# A minibinder against S-adenosyl-L-homocysteine hydrolase

The target was S-adenosyl-L-homocysteine hydrolase from Croceibacter atlanticus.

Target sequence: MRTNSFFLFCIFVASLISCSDSTEDLDVDYEDSAINRAALIIGTWQLSNQTQNGETVTLNECNKSGTITFDGEQVTTTTYRINSDTEDCNLNSTKSLLYEFEADDALLFIENQNQSQIEIGIINDSILSLIEEGYTSSGELISFETTFTR

Starting binder: MIRKIFKVVKDKDDDNFIKVESPTGIFKLNIDDVEDDDAKFEDEDGYKVVEKDLDDGDTLYFYFDDDGKLVSVYLEEN

Modelled complex:
Amino acid sequence: MRTNSFFLFCIFVASLISCSDSTEDLDVDYEDSAINRAALIIGTWQLSNQTQNGETVTLNECNKSGTITFDGEQVTTTTYRINSDTEDCNLNSTKSLLYEFEADDALLFIENQNQSQIEIGIINDSILSLIEEGYTSSGELISFETTFTR
Amino acid sequence: MIRKIFKVVKDKDDDNFIKVESPTGIFKLNIDDVEDDDAKFEDEDGYKVVEKDLDDGDTLYFYFDDDGKLVSVYLEEN
Repeated sequence: MRTNSFFLFCIFVASLISCSDSTEDLDVDYEDSAINRAALIIGTWQLSNQTQNGETVTLNECNKSGTITFDGEQVTTTTYRINSDTEDCNLNSTKSLLYEFEADDALLFIENQNQSQIEIGIINDSILSLIEEGYTSSGELISFETTFTR
Repeated sequence: MIRKIFKVVKDKDDDNFIKVESPTGIFKLNIDDVEDDDAKFEDEDGYKVVEKDLDDGDTLYFYFDDDGKLVSVYLEEN
């Protein structure tokens, strides 16, 4: 199927539509899709899962109190960890960076003179996954995927 | 050259790994991948850093080339 919203609309109004001219609506829709990702990412997302090179990283309930919040200008990450001496769940850090979309599935996180490229793996109403990749000095790929829910 | 800033997260049990905090989470790096090859790993005084020099909350500056390959790591002690 081409574009769900457009072809469904044509079917429902079967009358006409000037359906032949409908192709022009499809062109507008991919621009709206990019804007929709920028709007969709807004809000607070809860840490749910993490993988490193496809293998699940163990997260405890304290770690899962972590969040990532996008507000249209800044991204704020809050992390928690167990204090190994007291076993209390403590705030580990809160950090805010500027962000912008570099492409539909690519974010740029900006800290002063530093920039980090972050890939979006999944984004929908309830799931956001972010991917960071690099190579070790020996040339091996390391890929981290962090999944958040809301 | 791309610079990434990480905070050291040190657990008592991981002698051959460092954990670092990035904007998206905490990651494990095998310290041998940094210590044993061409990437420089130095402190503020220019001395080579080993895992036992790292403390919780220290700052690591990772420098990557344009291909995303680690070139050097710089330790700033907290």

Every structure and binding outcome described here was predicted by computation, and none was measured.

## The outer loops and first strand

Step 1 put K69Y on the binder, and predicted binding stayed level with the starting design, which remained the template (the best design so far). Loop residue Lys69 lay against target Tyr135. The ring kept that contact and also reached target Gly139, to no evident benefit.

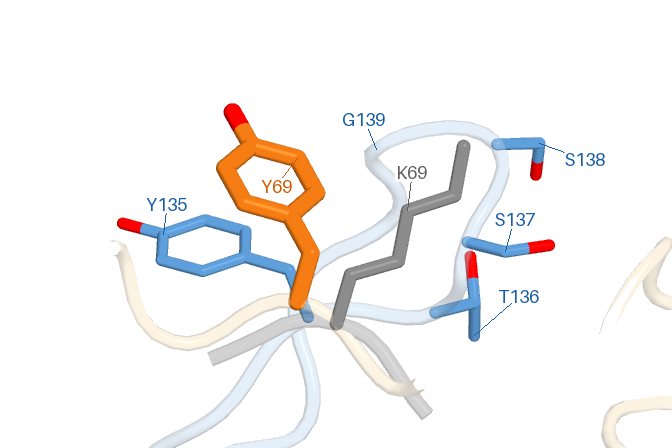
K69Y beside target Tyr135 and Gly139, with the old side chain gray, the new one orange and target residues blue. Throughout, dashed lines are the polar contacts of just the one model drawn; only those that persist from model to model count as bonds in the text.

When R3K was modeled in step 2, the complex was essentially unaffected. Arg3, in the first strand, had hydrogen-bonded to target Asn114, which the shorter lysine only grazed. A new bond from binder Asp37 to the backbone of target Ser137 may have compensated.

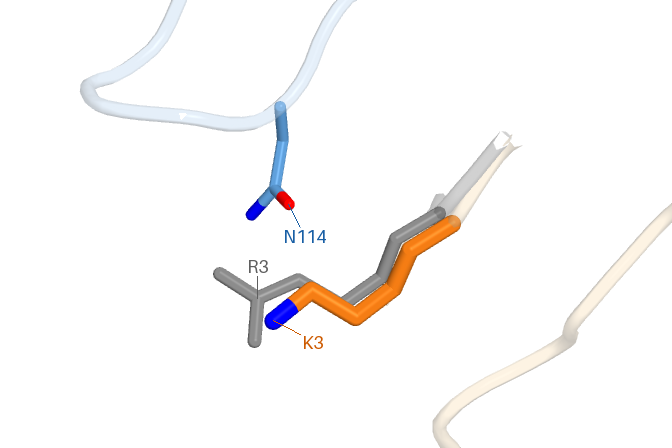
R3K beside target Asn114.

Step 3 set the E51Q and E77K variant against the template, and its predicted binding was far superior, making it the new template. Neither loop position held a steady target contact before or after, and binder Lys12 lost its salt bridge to target Asp85, so contacts did not explain the gain. Shedding negative charge may have suited this acidic target.

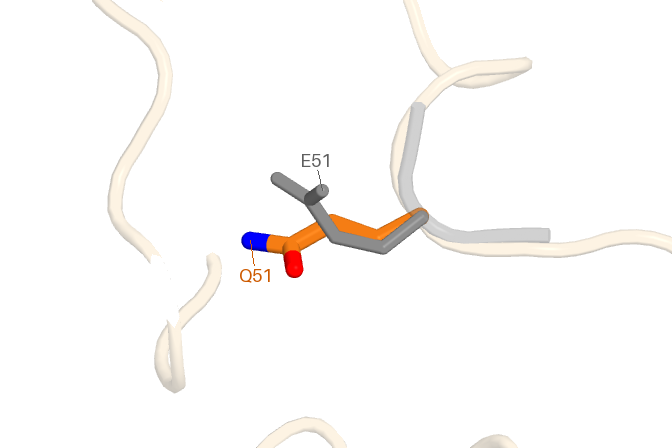
E51Q, with no target residue near enough to draw.

In step 4, K4R and F64Y lowered predicted binding. Arg4, in the first strand, gained a hydrogen bond to the backbone of target Glu133, while either ring at position 64, in the fifth strand, only brushed target Gly134 and Tyr135. Neither observation accounted for the decline.

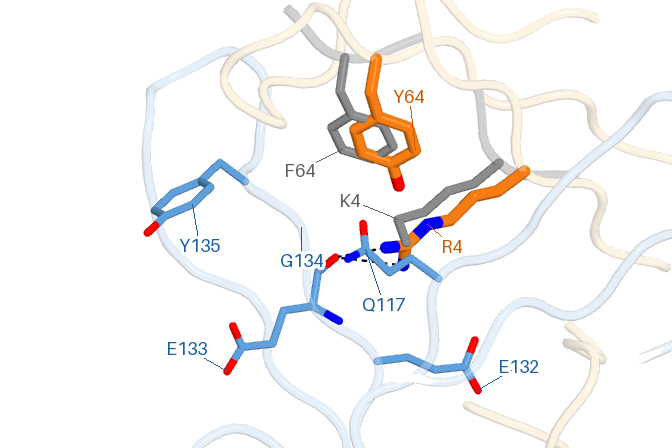
K4R and F64Y near target Glu133, Gly134 and Tyr135.

## The central hairpin and its surroundings

Modeling G25S with K28D in step 5 greatly destabilized the complex. Both third-strand residues had been marginal contacts, Gly25 with target Thr79 and Lys28 with target Gln52 and Phe144, yet the variant could not be placed reliably. Crowding at the glycine or the added negative charge could have been responsible.

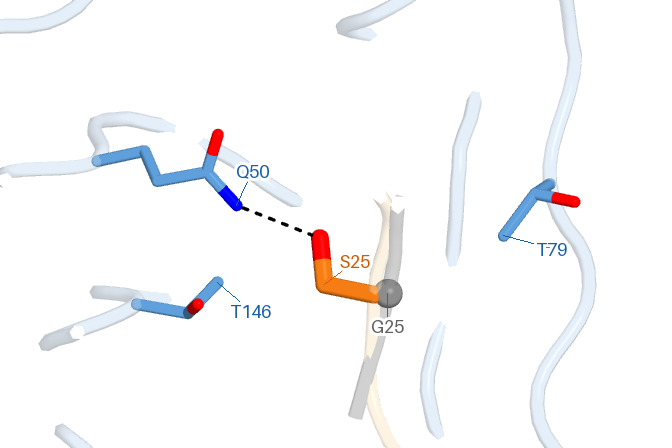
G25S near target Gln50, Thr79 and Thr146.

The P23Q variant of step 6 was predicted to bind less well than the template. Pro23, in the loop joining the second and third strands, rested on target Leu97 and Phe109, its backbone bonded to target Thr77. Glutamine kept these contacts and added hydrogen bonds to target Thr77 and the Lys95 backbone, but binder Thr24 and Phe27 lost their packing against target Glu132. Proline's rigidity probably helped seat its neighbors.

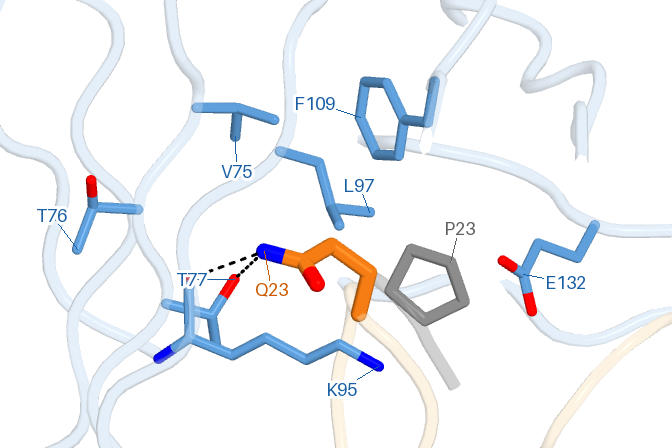
P23Q among target Thr77, Lys95, Leu97 and Phe109.

With E21I and F27Y in step 7, predicted binding fell sharply. Binder Glu21 had hydrogen-bonded to target Thr79 and Ser93, and binder Phe27 had nestled against target Gln50, Glu132 and Phe144. No dependable binding mode emerged. Isoleucine could not make those bonds, and the tyrosine hydroxyl may have fitted poorly, but their effects were not separated.

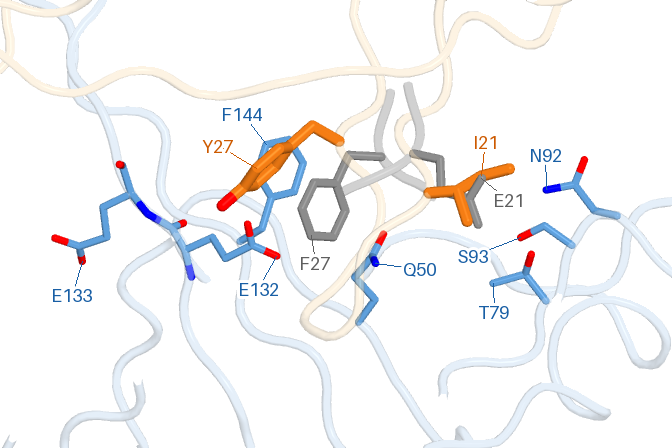
E21I and F27Y laid onto the earlier design's pose, near target Thr79, Ser93, Gln50 and Phe144.

When K19A and P23Q were modeled in step 8, the complex was strongly destabilized. Second-strand position 19 had no lasting target contact either way, and Gln23 bonded as before. Binder Phe27, Leu29 and Asp33 lost packing against target Glu132, Phe144 and Thr136, respectively. The drop exceeded that of P23Q alone, suggesting that Lys19 helped indirectly, perhaps through its charge.

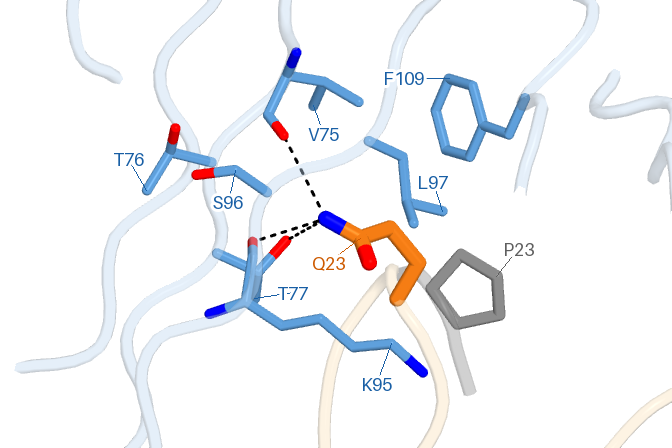
P23Q beside target Thr77, Lys95, Ser96 and Leu97.

Step 9 combined I26V and K69Y, and predicted binding was far inferior. Binder Val26 kept the backbone bond to target Gln50 but, one carbon smaller, lost isoleucine's contact with target Thr79. Binder Tyr69 traded lysine's bond to the target Ser137 backbone for contact with target Tyr135 and Gly139. K69Y alone had been neutral, which cast suspicion on I26V, although that was on an earlier template.

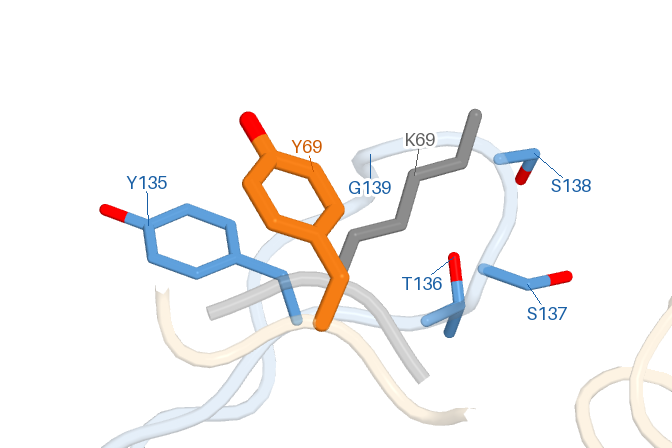
K69Y near target Tyr135, Ser137 and Gly139.

P23M, in step 10, brought predicted binding down. Methionine spread across target Thr77, Lys95, Leu97 and Phe109 but lost the backbone bond to Thr77. More hydrophobic contact apparently could not replace proline's geometry.

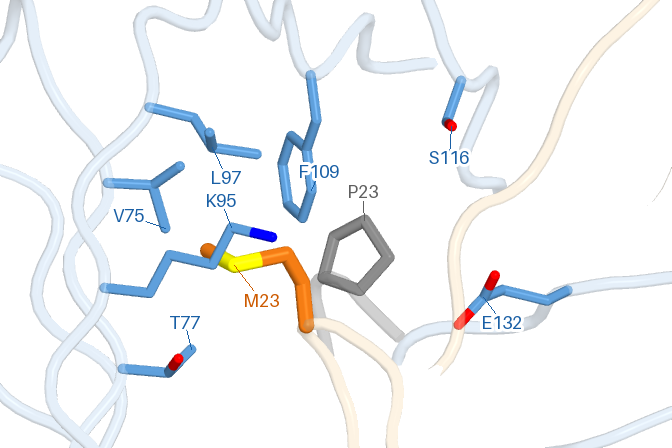
P23M among target Thr77, Lys95, Leu97 and Phe109.

## The third strand and adjoining loops

Modeling K28N with E35F in step 11 stabilized the complex, and both mutations entered the template. Binder Asn28 only skimmed target Gln52, Val57 and Phe144, and loop position 35 still made no steady contact. Elsewhere, binder Asp11 gained hydrogen bonds to target Ser84, and binder Lys69 settled against target Tyr135. The benefit seemed indirect and could not be assigned to either mutation.

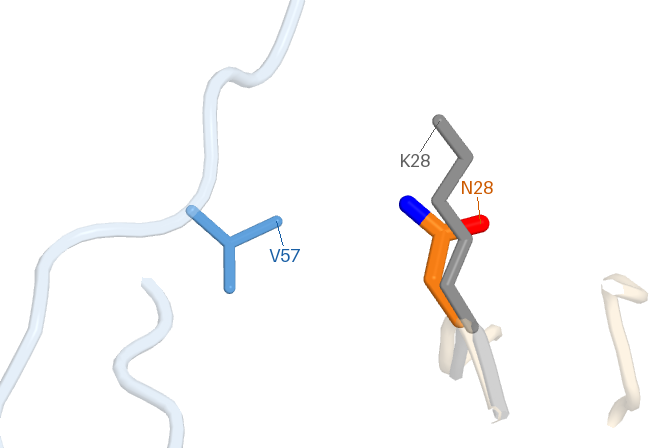
K28N near target Val57.

The L29I and I31Y variant of step 12 was inferior to this template in predicted binding. Binder Leu29 had leaned on target Phe144, which isoleucine hardly reached, while loop position 31 stayed out of steady contact. Branching nearer the backbone may have spoiled the fit at position 29.

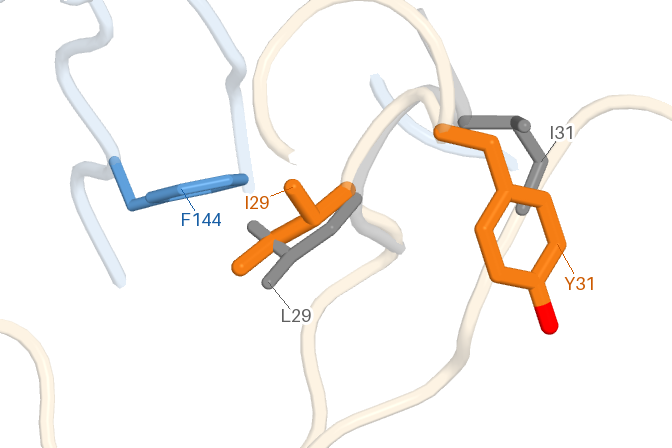
L29I and I31Y with target Phe144.

L29E, in step 13, sent predicted binding down steeply, leaving no trustworthy placement for the binder. A carboxylate would be costly to bury against target Phe144, supporting the idea that this site needed a well-shaped hydrophobic side chain.

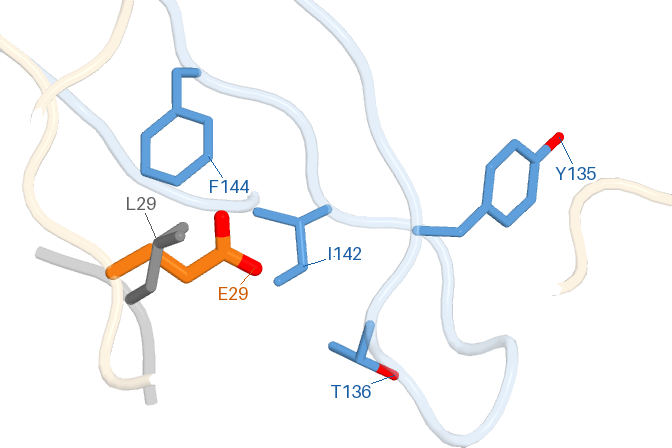
L29E near target Ile142 and Phe144.

When P23H was modeled in step 14, the complex was severely destabilized. Histidine retained proline's contacts and added a hydrogen bond to target Ser116, but binder Thr24 again lost its packing against target Glu132. Every replacement tried pointed toward a preference for the loop shape that proline imposed.

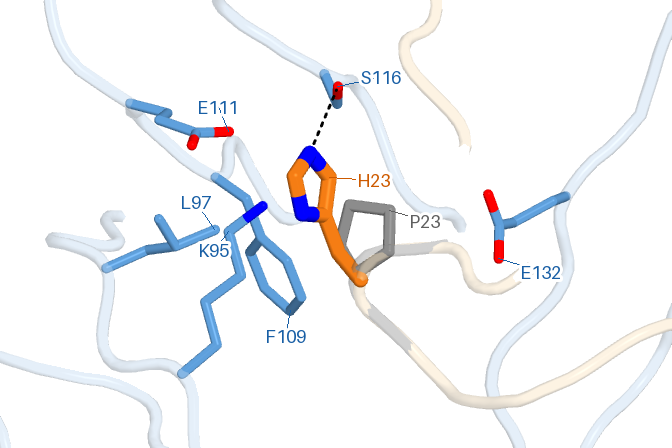
P23H among target Leu97, Phe109, Ser116 and Glu132.

Step 15 paired I26L with D67K, and predicted binding was indistinguishable from the template's, so neither was kept. Unlike valine, binder Leu26 preserved both the backbone bond to target Gln50 and the contact with target Thr79, suggesting that reach mattered here. Loop position 67 only grazed target Tyr135 with either charge.

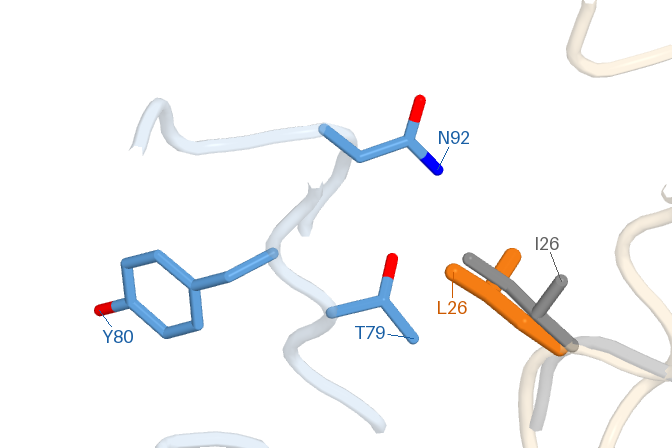
I26L near target Thr79, Tyr80 and Asn92.

## The flanks around target Arg81 and Ser137

D56G and K69F, in step 16, reduced predicted binding. Glycine removed the salt bridge from binder loop residue Asp56 to target Arg81, while Phe69, like tyrosine earlier, lay against target Tyr135 and Gly139. Binder Asp11 switched from target Ser84 to Arg81. The lost bridge was a plausible cause, though it was not tested alone.

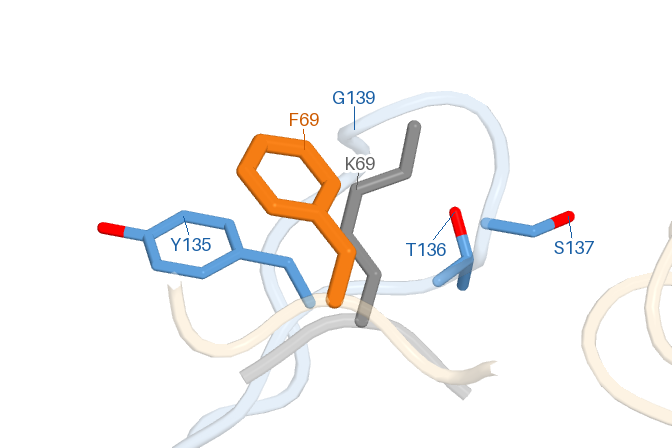
K69F beside target Tyr135 and Gly139.

Modeling A39V in step 17 stabilized the complex, and this variant became the template. Either side chain at this loop position only brushed target Ser137. Binder Thr24 gained a backbone hydrogen bond to target Glu132, binder Lys69 shifted from target Tyr135 to Ser137, and binder Leu70 lost its packing against target Thr136. The larger side chain may have subtly reseated the binder.

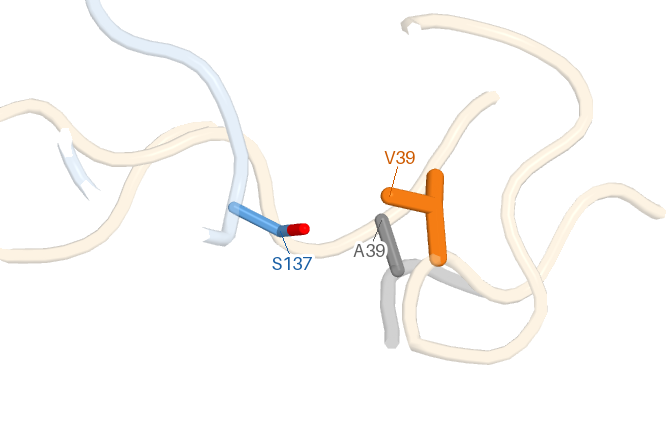
A39V near target Ser137.

The V9L variant of step 18 was predicted to bind more weakly than the template. Both residues lay against target Arg81 from the same binder loop, so the contacts offered no explanation.

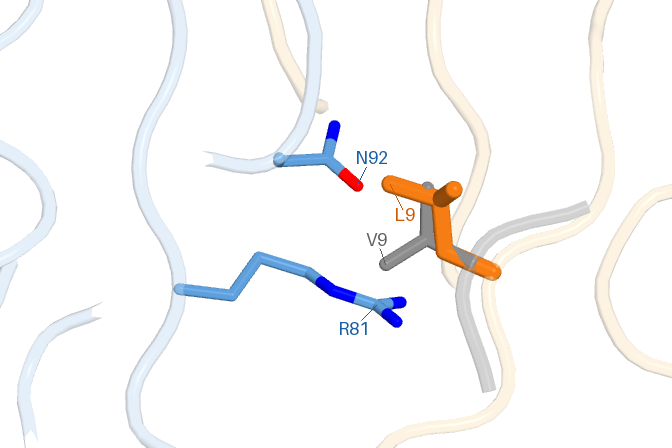
V9L near target Arg81 and Asn92.

With I2L and E21D in step 19, predicted binding was flat and the template stood. First-strand position 2 made no steady contact in either form. In the second strand, the shorter Asp21 lost the bond to target Thr79 but kept those to target Asn92 and Ser93, which apparently sufficed.

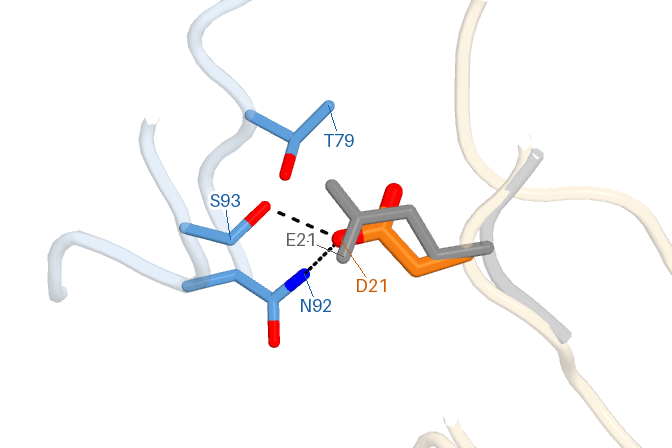
E21D near target Thr79, Asn92 and Ser93.

## The interface as a whole

The best design came from step 17. It carried K28N, E35F, A39V, E51Q and E77K, and was predicted to bind far better than the starting design, with a confidently modeled interface.

Final binder: MIRKIFKVVKDKDDDNFIKVESPTGIFNLNIDDVFDDDVKFEDEDGYKVVQKDLDDGDTLYFYFDDDGKLVSVYLEKN

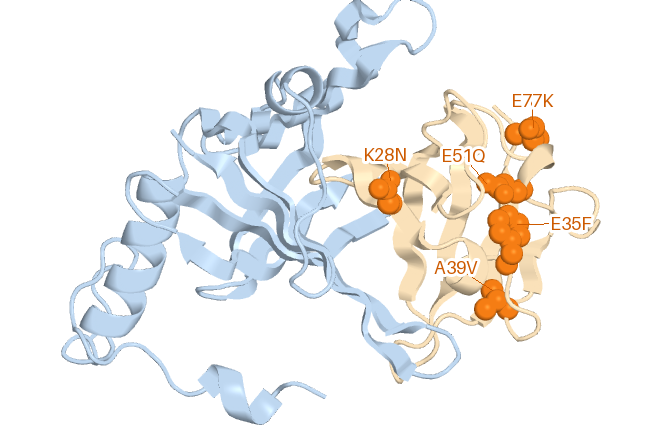
The final complex, with the target pale blue, the binder pale orange and side chains that differ from the start as orange spheres.

The predictions favored preserving the binder's central hairpin. That meant a carboxylate at position 21 for target Asn92 and Ser93, proline at 23 against target Leu97 and Phe109, isoleucine or leucine at 26 against target Thr79, and leucine at 29 against target Phe144. Binder Gly25 and Phe27 also seemed worth keeping, though each was changed only alongside another mutation. Binder Ser22 and Thr24, never varied, hydrogen-bonded to target Glu132.

On the flanks, the favored design held target Arg81 with Val9 and Asp56, target Ser84 with Asp11, and the target Tyr135 backbone with the backbones of Gly68 and Leu70. The predicted gains all came from positions with little or no direct contact, sometimes with the removal of acidic side chains. The models argued against replacing Pro23 for extra contacts, putting a carboxylate at position 29 or enlarging Val9 to leucine, and showed no advantage for an aromatic ring at 69.